# Fitting a nanobody to the sheet of a VOC domain protein

Let's begin with the surface that the binder covered. It was a stretch of beta strands and neighbouring loops on our target, a VOC domain-containing protein from Pseudomonadota. It offered a tryptophan and a tyrosine, positively charged lysines, and a scattering of polar and aliphatic side chains.

The target sequence: MSHQISMTIDVADLTGAMDFYVGALSCDMKKKYSDGWAVVAAGGVNINLVEQPAGSVAAADHKRSYQRHWTPVHLDFGVENVPAAMELVKEHGGTVEGHVTSDGSDFAHCADPFGNGFCLVKT

The starting nanobody: QVQLVESGGGLVQAGGSLRLSCAASGSTSNMIARGWYRQAPGKERELVAAIMFDGTTIYADSVKGRFTISRDNAKNTVYLQMNSLKPEDTAVYYCNFDGENGEKGDGAIDEYWGKGTPVTVSS

Here is the predicted structure of the unmutated complex.
């Protein structure tokens, strides 16, 4: 029996986060609980978007920062058209950091407006 | 398949306290949020407090510092401790659990609601 999991993305601004995840990444808006908490879905997976101020304590003495950072965990978003999705990412305040098209691969390294890295992957 | 029963409401003088309880029956292993809403006569139902799956709590601005939400997973119960009550807190209080609907596979959320427990705060 596997445990339940949940996914949470801390964001500096919930309105901007909903614009990015719904508008750029085609997530479905599921429920807004407050001005600082909403749930979106990607591929049937629920993601909590939670507004937390920069500098607030996240865990122990680690403080939240929305500067671009590297982390050993990231999301992959499957899309039909990687170049088109890259343009939507840029239009909604994200960043495209690289695009690899070789040997049948088509994927892009991106960041959301809150410094979180993710990939766009051709399906 | 989840039934919620609220208790602990009643009449209390301004400045007093009440503790609401919400006992759940049925499976709650798929719950992503648990909380309390209230509805005063002629007004929209509003969120009072909620607990996310990870234990993070959210409160309406009007109750911050006075109300505390908590849970007892062993008893499958959620509580709302209401201190320093004001006449403006007069409402019917509803327990709400939100669960993921795995059958649809699209991130759908099933909302479960109690019948409500009235709270009247006299001046």
């Amino acid at each position: 029996m596997s445990h339940q999991i949940s996914m949470t993305i801390d964001v500096a601004d919930l309105t901007g986060a909903m614009d990015f995840y719904v508008g750029a990444l085609s997530c479905d808006m599921k429920k807004k609980y407050s001005d600082g908490w909403a749930v979106v879905a990607a591929g049937g997976v629920n993601i909590n978007l939670v507004e937390q101020p920069a500098g607030s304590v996240a865990a122990a003495d680690h403080k939240r920062s929305y500067q671009r950072h590297w982390t050993p965990v990231h999301l992959d978003f499957g899309v039909e058209n990687v170049p088109a999705a890259m343009e939507l990412v840029k239009e909604h305040g994200g960043t495209v950091e690289g695009h690899v098209t070789s040997d049948g691969s088509d994927f892009a390294h991106c960041a959301d407006p809150f410094g979180n890295g993710f990939c766009l992957v051709k399906t | 398949q989840v039934q919620l029963v609220e208790s602990g409401g009643g009449l209390v003088q301004a400045g007093g306290s009440l503790r609401l309880s919400c006992a759940a029956s049925g499976s709650t292993s798929n719950m992503i949020a648990r909380g309390w809403y209230r509805q005063a006569p002629g007004k929209e139902r509003e969120l009072v407090a909620a607990i996310m799956f990870d234990g993070t709590t959210i409160y309406a601005d009007s109750v911050k510092g006075r109300f505390t939400i908590s849970r007892d997973n062993a008893k499958n119960t959620v509580y709302l401790q209401m201190n320093s009550l004001k006449p403006e807190d007069t409402a019917v209080y509803y327990c709400n659990f939100d669960g993921e609907n795995g059958e649809k596979g699209d991130g759908a959320i099933d909302e479960y609601w109690g019948k409500g427990t009235p709270v009247t705060v006299s001046s």

All the structures and binding effects here came from a predictive model, and none was measured at the bench. Residues are numbered sequentially along each chain, without an antibody numbering scheme.

In the starting model, the binder's A33 in CDR1 and A50, M52 and I58 in CDR2 gathered around target W37. Binder F53 lay against target Q4, I5 and S6. From CDR3, D98 and E111 formed salt bridges with target K31, and D98 also hydrogen-bonded to target Y33. Each variant was built on, and compared with, the best design up to that point, which I'll call the template.

## 1. E to D at position 111

This CDR3 mutation was predicted to be harmful. E111 had formed a salt bridge with target K31, whereas aspartate found no lasting partner. The charge was the same, so the shorter reach was the likely problem.

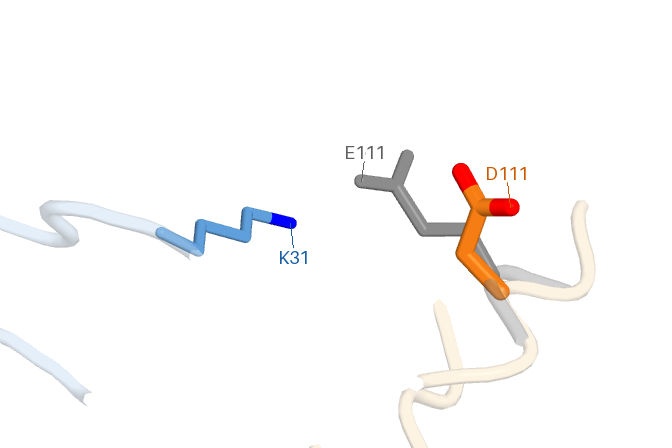
E to D at position 111 beside target K31, with the old side chain gray, the new one orange and the target blue. In every panel, a dashed line is a polar contact in that particular model; the discussion ignores those that don't recur across predictions.

## 2. D to N at position 54

Removing this CDR2 charge was predicted to be helpful, and the variant became the template. Both side chains only grazed target T8, so the contacts did not explain the gain. Perhaps a neutral amide was easier to shield from water than a carboxylate.

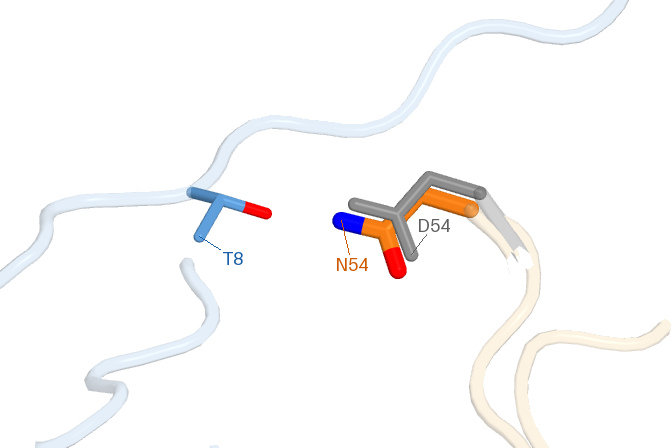
D to N at position 54, with target T8.

## 3. G to Y at position 107

Tyrosine at this CDR3 position was predicted to be very harmful. The glycine backbone had hydrogen-bonded to target N46. Tyrosine leaned on target G44 and bonded through its backbone to target K30 instead, while binder D106 lost its own bond to that lysine. The bulky ring probably forced the loop to rearrange.

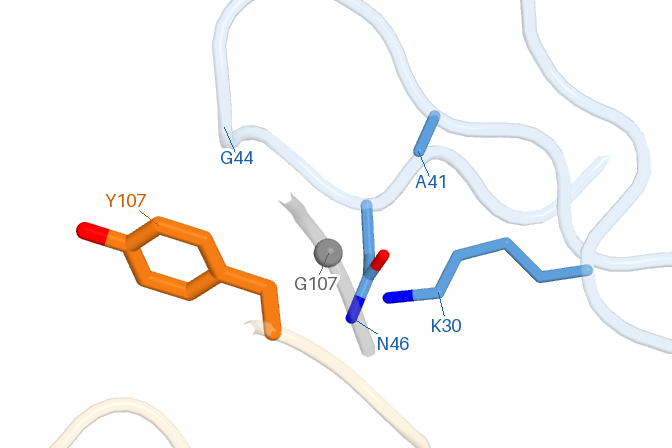
G to Y at position 107, with target K30, A41, G44 and N46.

## 4. M to L at position 52 and D to G at position 106

Together, these mutations were predicted to be helpful, and both entered the template. In CDR2, leucine stayed against target W37 and exchanged target V50 for N48. In CDR3, glycine kept the backbone hydrogen bond to target K30, which needed no side chain.

Elsewhere, the binder's framework residue L47 reached target W37 and binder I109 met target V39, although binder A33 left target Y33. The surfaces may have settled together more snugly, but neither mutation could take the credit alone.

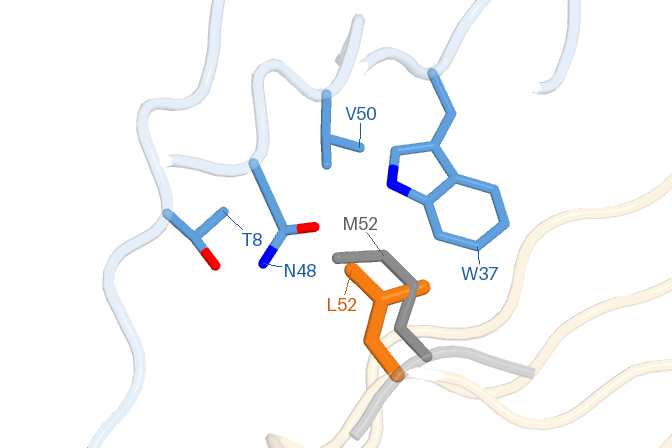
M to L at position 52, with target T8, W37, N48 and V50.

## 5. A to Y at position 33

The prediction for this CDR1 mutation was strongly harmful. Alanine had rested against target W37, and the new ring touched target Y33 as well. However, binder D98 no longer nestled against that target tyrosine, and binder I109 lost target V39. Notice that the added contact seemed to come at the expense of existing ones.

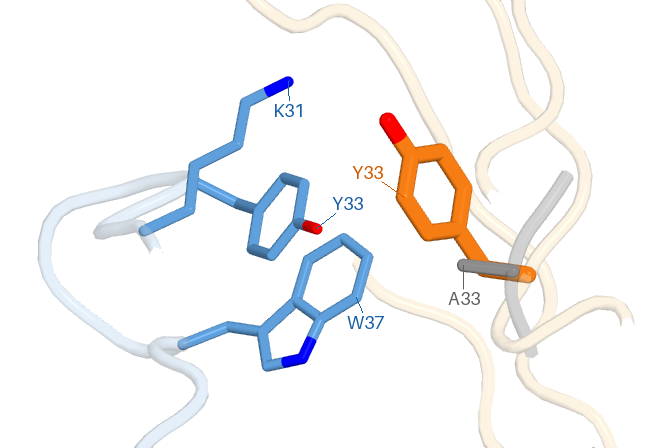
A to Y at binder position 33, with target K31, Y33 and W37.

## 6. E to T at position 100

Shortening this CDR3 side chain was predicted to be harmful. Glutamate had hydrogen-bonded to target N46, which threonine only brushed. Threonine was presumably too short to keep the bond, and a new contact between binder I58 and target V50 did not make up the difference.

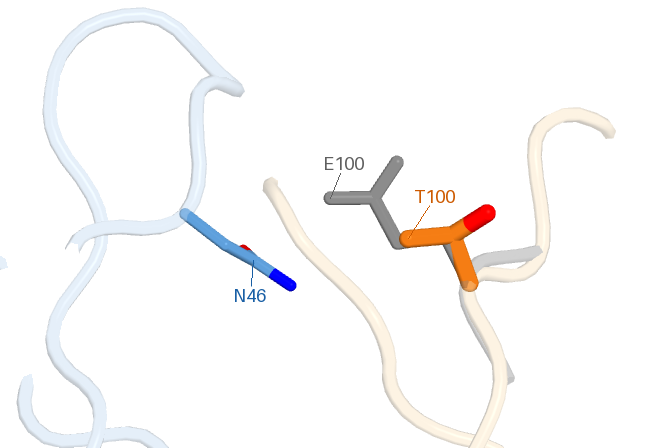
E to T at position 100, with target N46.

## 7. A to W at position 50

Here the mutation was predicted to be severely harmful. In CDR2, A50 had sat against target W37. The variant could not be placed reliably on the target, so there were no new contacts to read. A plausible inference is that the large indole filled space that the target's own tryptophan needed.

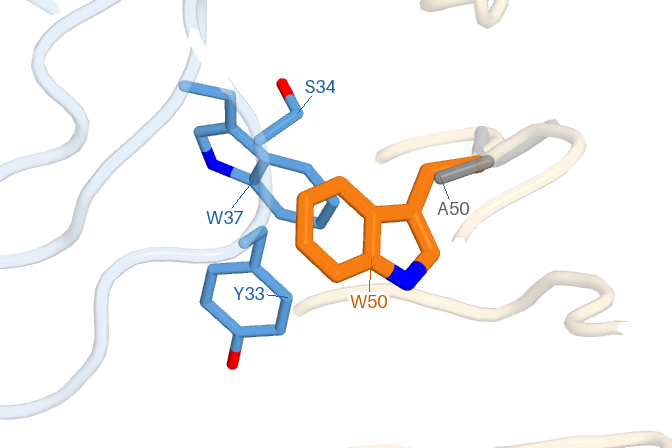
A to W at position 50, laid onto the template's pose, with target Y33, S34 and W37.

## 8. T to S at position 56

Losing a methyl group in CDR2 was predicted to be very harmful. Threonine had lightly touched target V50 and Q52. Serine held no consistent contact, and binder I109 came away from target V39. The branched side chain may have steadied the loop, though these modest changes hardly explained so large an effect.

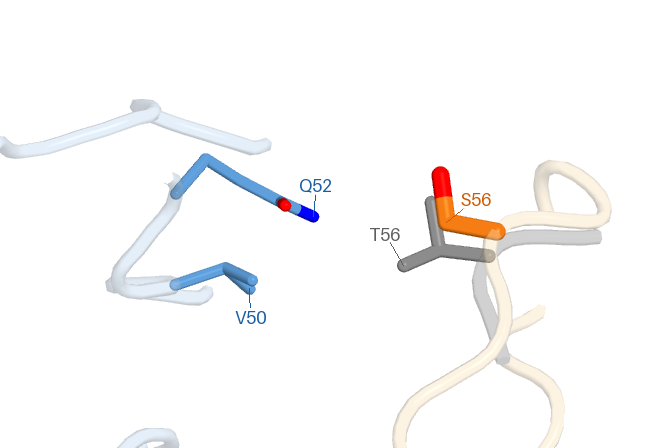
T to S at position 56, with target V50 and Q52.

## 9. N to A at position 54

Alanine was predicted to be harmful here. In the current template, N54 had come to form a hydrogen bond with target T8, while alanine merely skimmed target S6. Taken with the earlier aspartate, this suggested a preference for a polar but uncharged side chain.

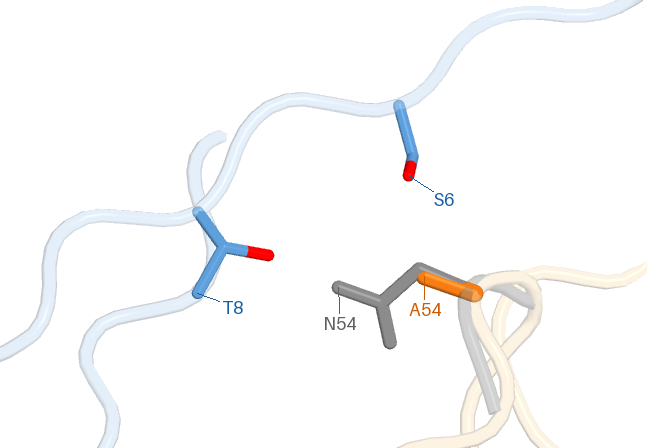
N to A at position 54, with target S6 and T8.

## 10. F to W at position 53 and G to S at position 107

This pair was predicted to be harmful. In CDR2, phenylalanine had spanned target Q4, I5 and S6, but tryptophan retained only S6, and binder M31 lost its backbone hydrogen bond to target Q4.

In CDR3, serine kept the backbone bond to target N46, added another to target K30 and touched target G44. Meanwhile, binder G106 and I109 let go of target K30 and V39, respectively. Either mutation could have been responsible for the decline.

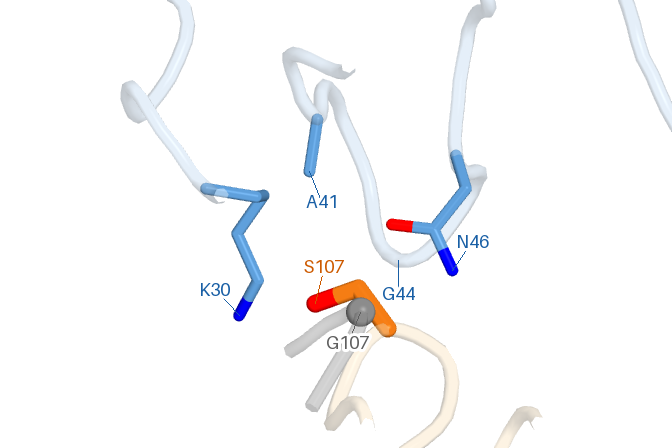
G to S at position 107, with target K30, A41, G44 and N46.

## 11. L to V at position 52 and F to Y at position 53

These neighbouring mutations were predicted to be highly harmful. Valine preserved leucine's contacts with target W37 and N48. Tyrosine, however, gave up phenylalanine's close fit and only grazed target Q4, S6 and N48. Binder M31 lost its bond to target Q4, and the CDR3 contacts shifted. The added hydroxyl may have fitted poorly, but the variant did not isolate it.

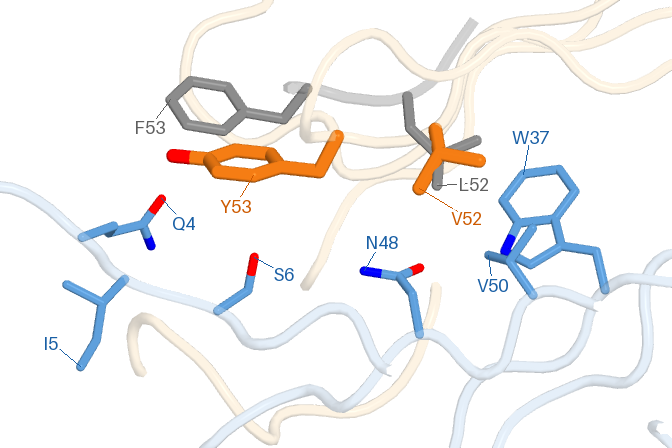
L to V at position 52 and F to Y at position 53, with target Q4, I5, S6, W37 and N48.

## 12. R to M at position 34

This CDR1 mutation was predicted to be helpful and was carried forward into the template. Neither arginine nor methionine consistently touched the target, so the contacts offered no explanation. An uncharged side chain might have supported the binder's own loops better.

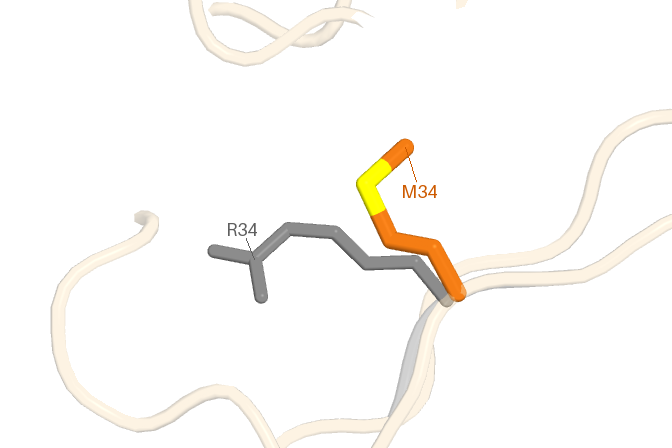
R to M at position 34, with no target residue near enough to be drawn.

## 13. T to S at position 56 and G to W at position 106

The combination was predicted to be very harmful. Serine again lost threonine's light touch on target V50 and Q52. Tryptophan rested on target G44 without glycine's backbone bond to target K30, and binder G107 lost its bond to target N46. Because serine alone had already fared so badly, the tryptophan's share remained uncertain.

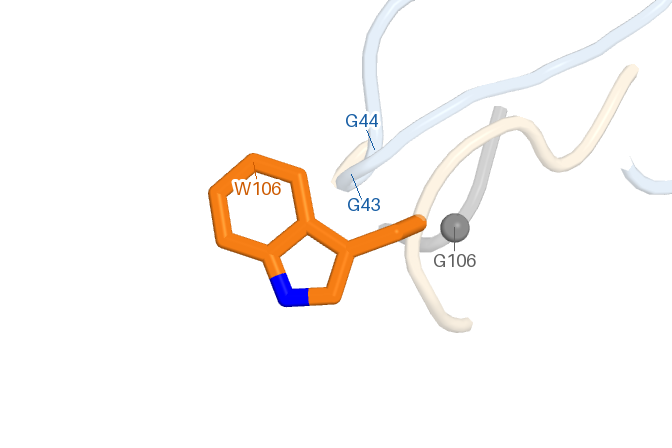
G to W at position 106, with target G43 and G44.

## 14. F to L at position 53

Replacing the ring with leucine was predicted to be strongly harmful. The contacts with target Q4, I5 and S6 disappeared, along with binder M31's bond to target Q4, and CDR3 rearranged its bonds around target K30. Being hydrophobic was apparently not enough, and the broad, flat phenyl ring seemed better suited to this stretch of the target.

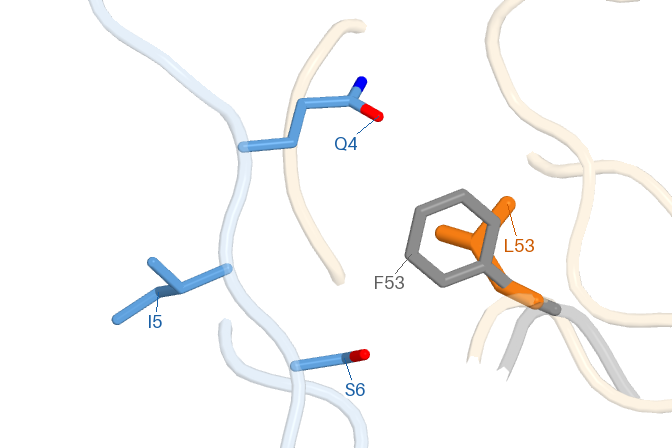
F to L at position 53, with target Q4, I5 and S6.

## 15. L to I at position 52 and I to N at position 58

For this CDR2 pair, the predicted effect was very harmful. Isoleucine kept leucine's contacts with target W37 and N48, while asparagine stayed against target W37 and added a hydrogen bond to target S34. Yet binder L47, F53 and G107 lost target W37, I5 and N46, respectively. Altered branching, added polarity or both may have unsettled the hydrophobic cluster.

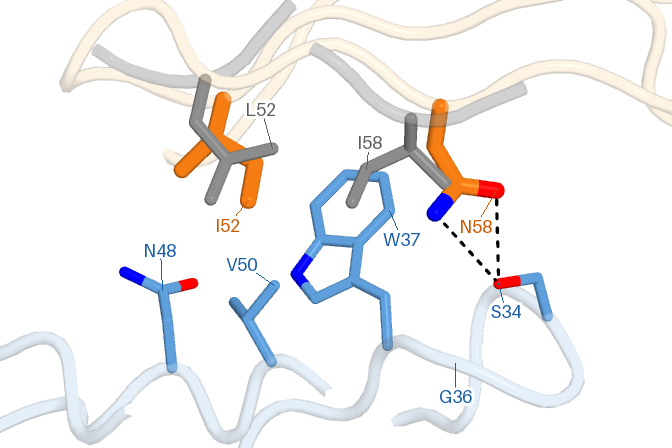
L to I at position 52 and I to N at position 58, with target S34, W37, N48 and V50.

## 16. L to M at position 52 and E to D at position 111

These mutations were predicted to be severely harmful. In the template, L52 had touched target W37 and N48, and E111 had paired with target K31. The variant's placement was too uncertain to interpret. Aspartate had been unfavorable alone, and restoring methionine may have added to the cost.

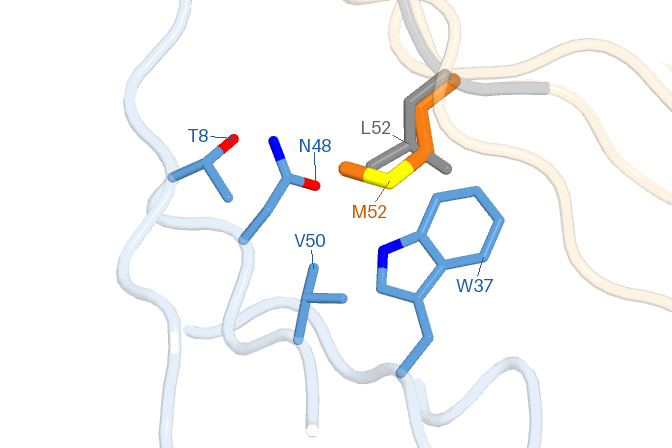
L to M at position 52, with target T8, W37, N48 and V50.

## 17. G to K at position 99

Lysine in CDR3 was predicted to be harmless, leaving things essentially unchanged, so the template kept its glycine. Neither residue made lasting contact with the target, which may explain the tolerance. Binder N30 gained a backbone hydrogen bond to target Q4 without evident benefit.

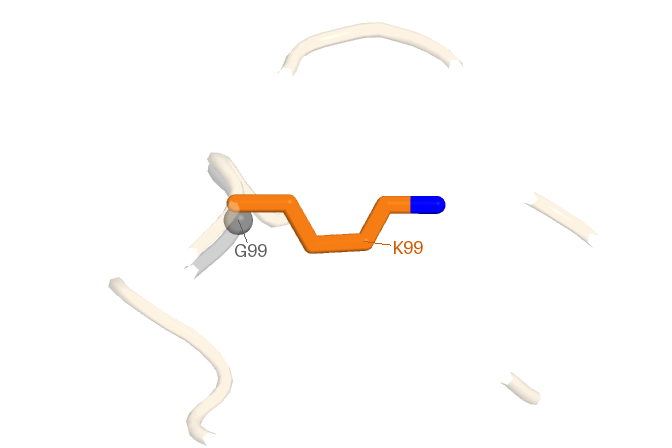
G to K at position 99, with no target residue near enough to be drawn.

## The best design and what the target favored

The best design carried D to N at position 54, M to L at position 52, D to G at position 106 and R to M at position 34. It was predicted to be far better than the starting nanobody, and its interface was modelled with confidence.

Its sequence: QVQLVESGGGLVQAGGSLRLSCAASGSTSNMIAMGWYRQAPGKERELVAAILFNGTTIYADSVKGRFTISRDNAKNTVYLQMNSLKPEDTAVYYCNFDGENGEKGGGAIDEYWGKGTPVTVSS

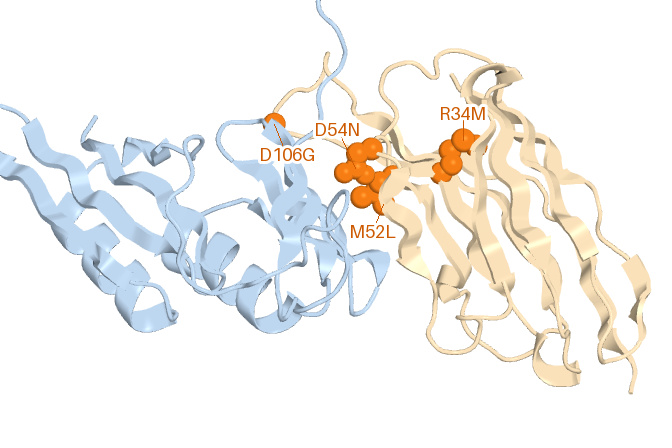
The whole final complex, with the target pale blue, the binder pale orange and the side chains that differ from the start as orange spheres.

So what did this target want? Around target W37, the predictions favored small alanines at binder positions 33 and 50, within a hydrophobic rim of L47, L52 and I58. Along target Q4 to S6, they favored phenylalanine at binder position 53, with a neutral amide at 54 for target T8 and threonine at 56. Away from direct contact, they preferred methionine to arginine at binder position 34.

In CDR3, the favored design met target K31 with the acidic D98 and E111, and target V39 with the hydrophobic I109. Glutamate's length appeared useful at both 111 and 100, although E100 ended up resting against target N46 without its earlier hydrogen bond. Glycines at binder positions 106 and 107 supplied backbone bonds to target K30 and N46.

The predictions argued against large rings at binder positions 33, 50 and 107, against shortening those glutamates, and against assuming that a similar side chain could stand in for binder F53 or T56.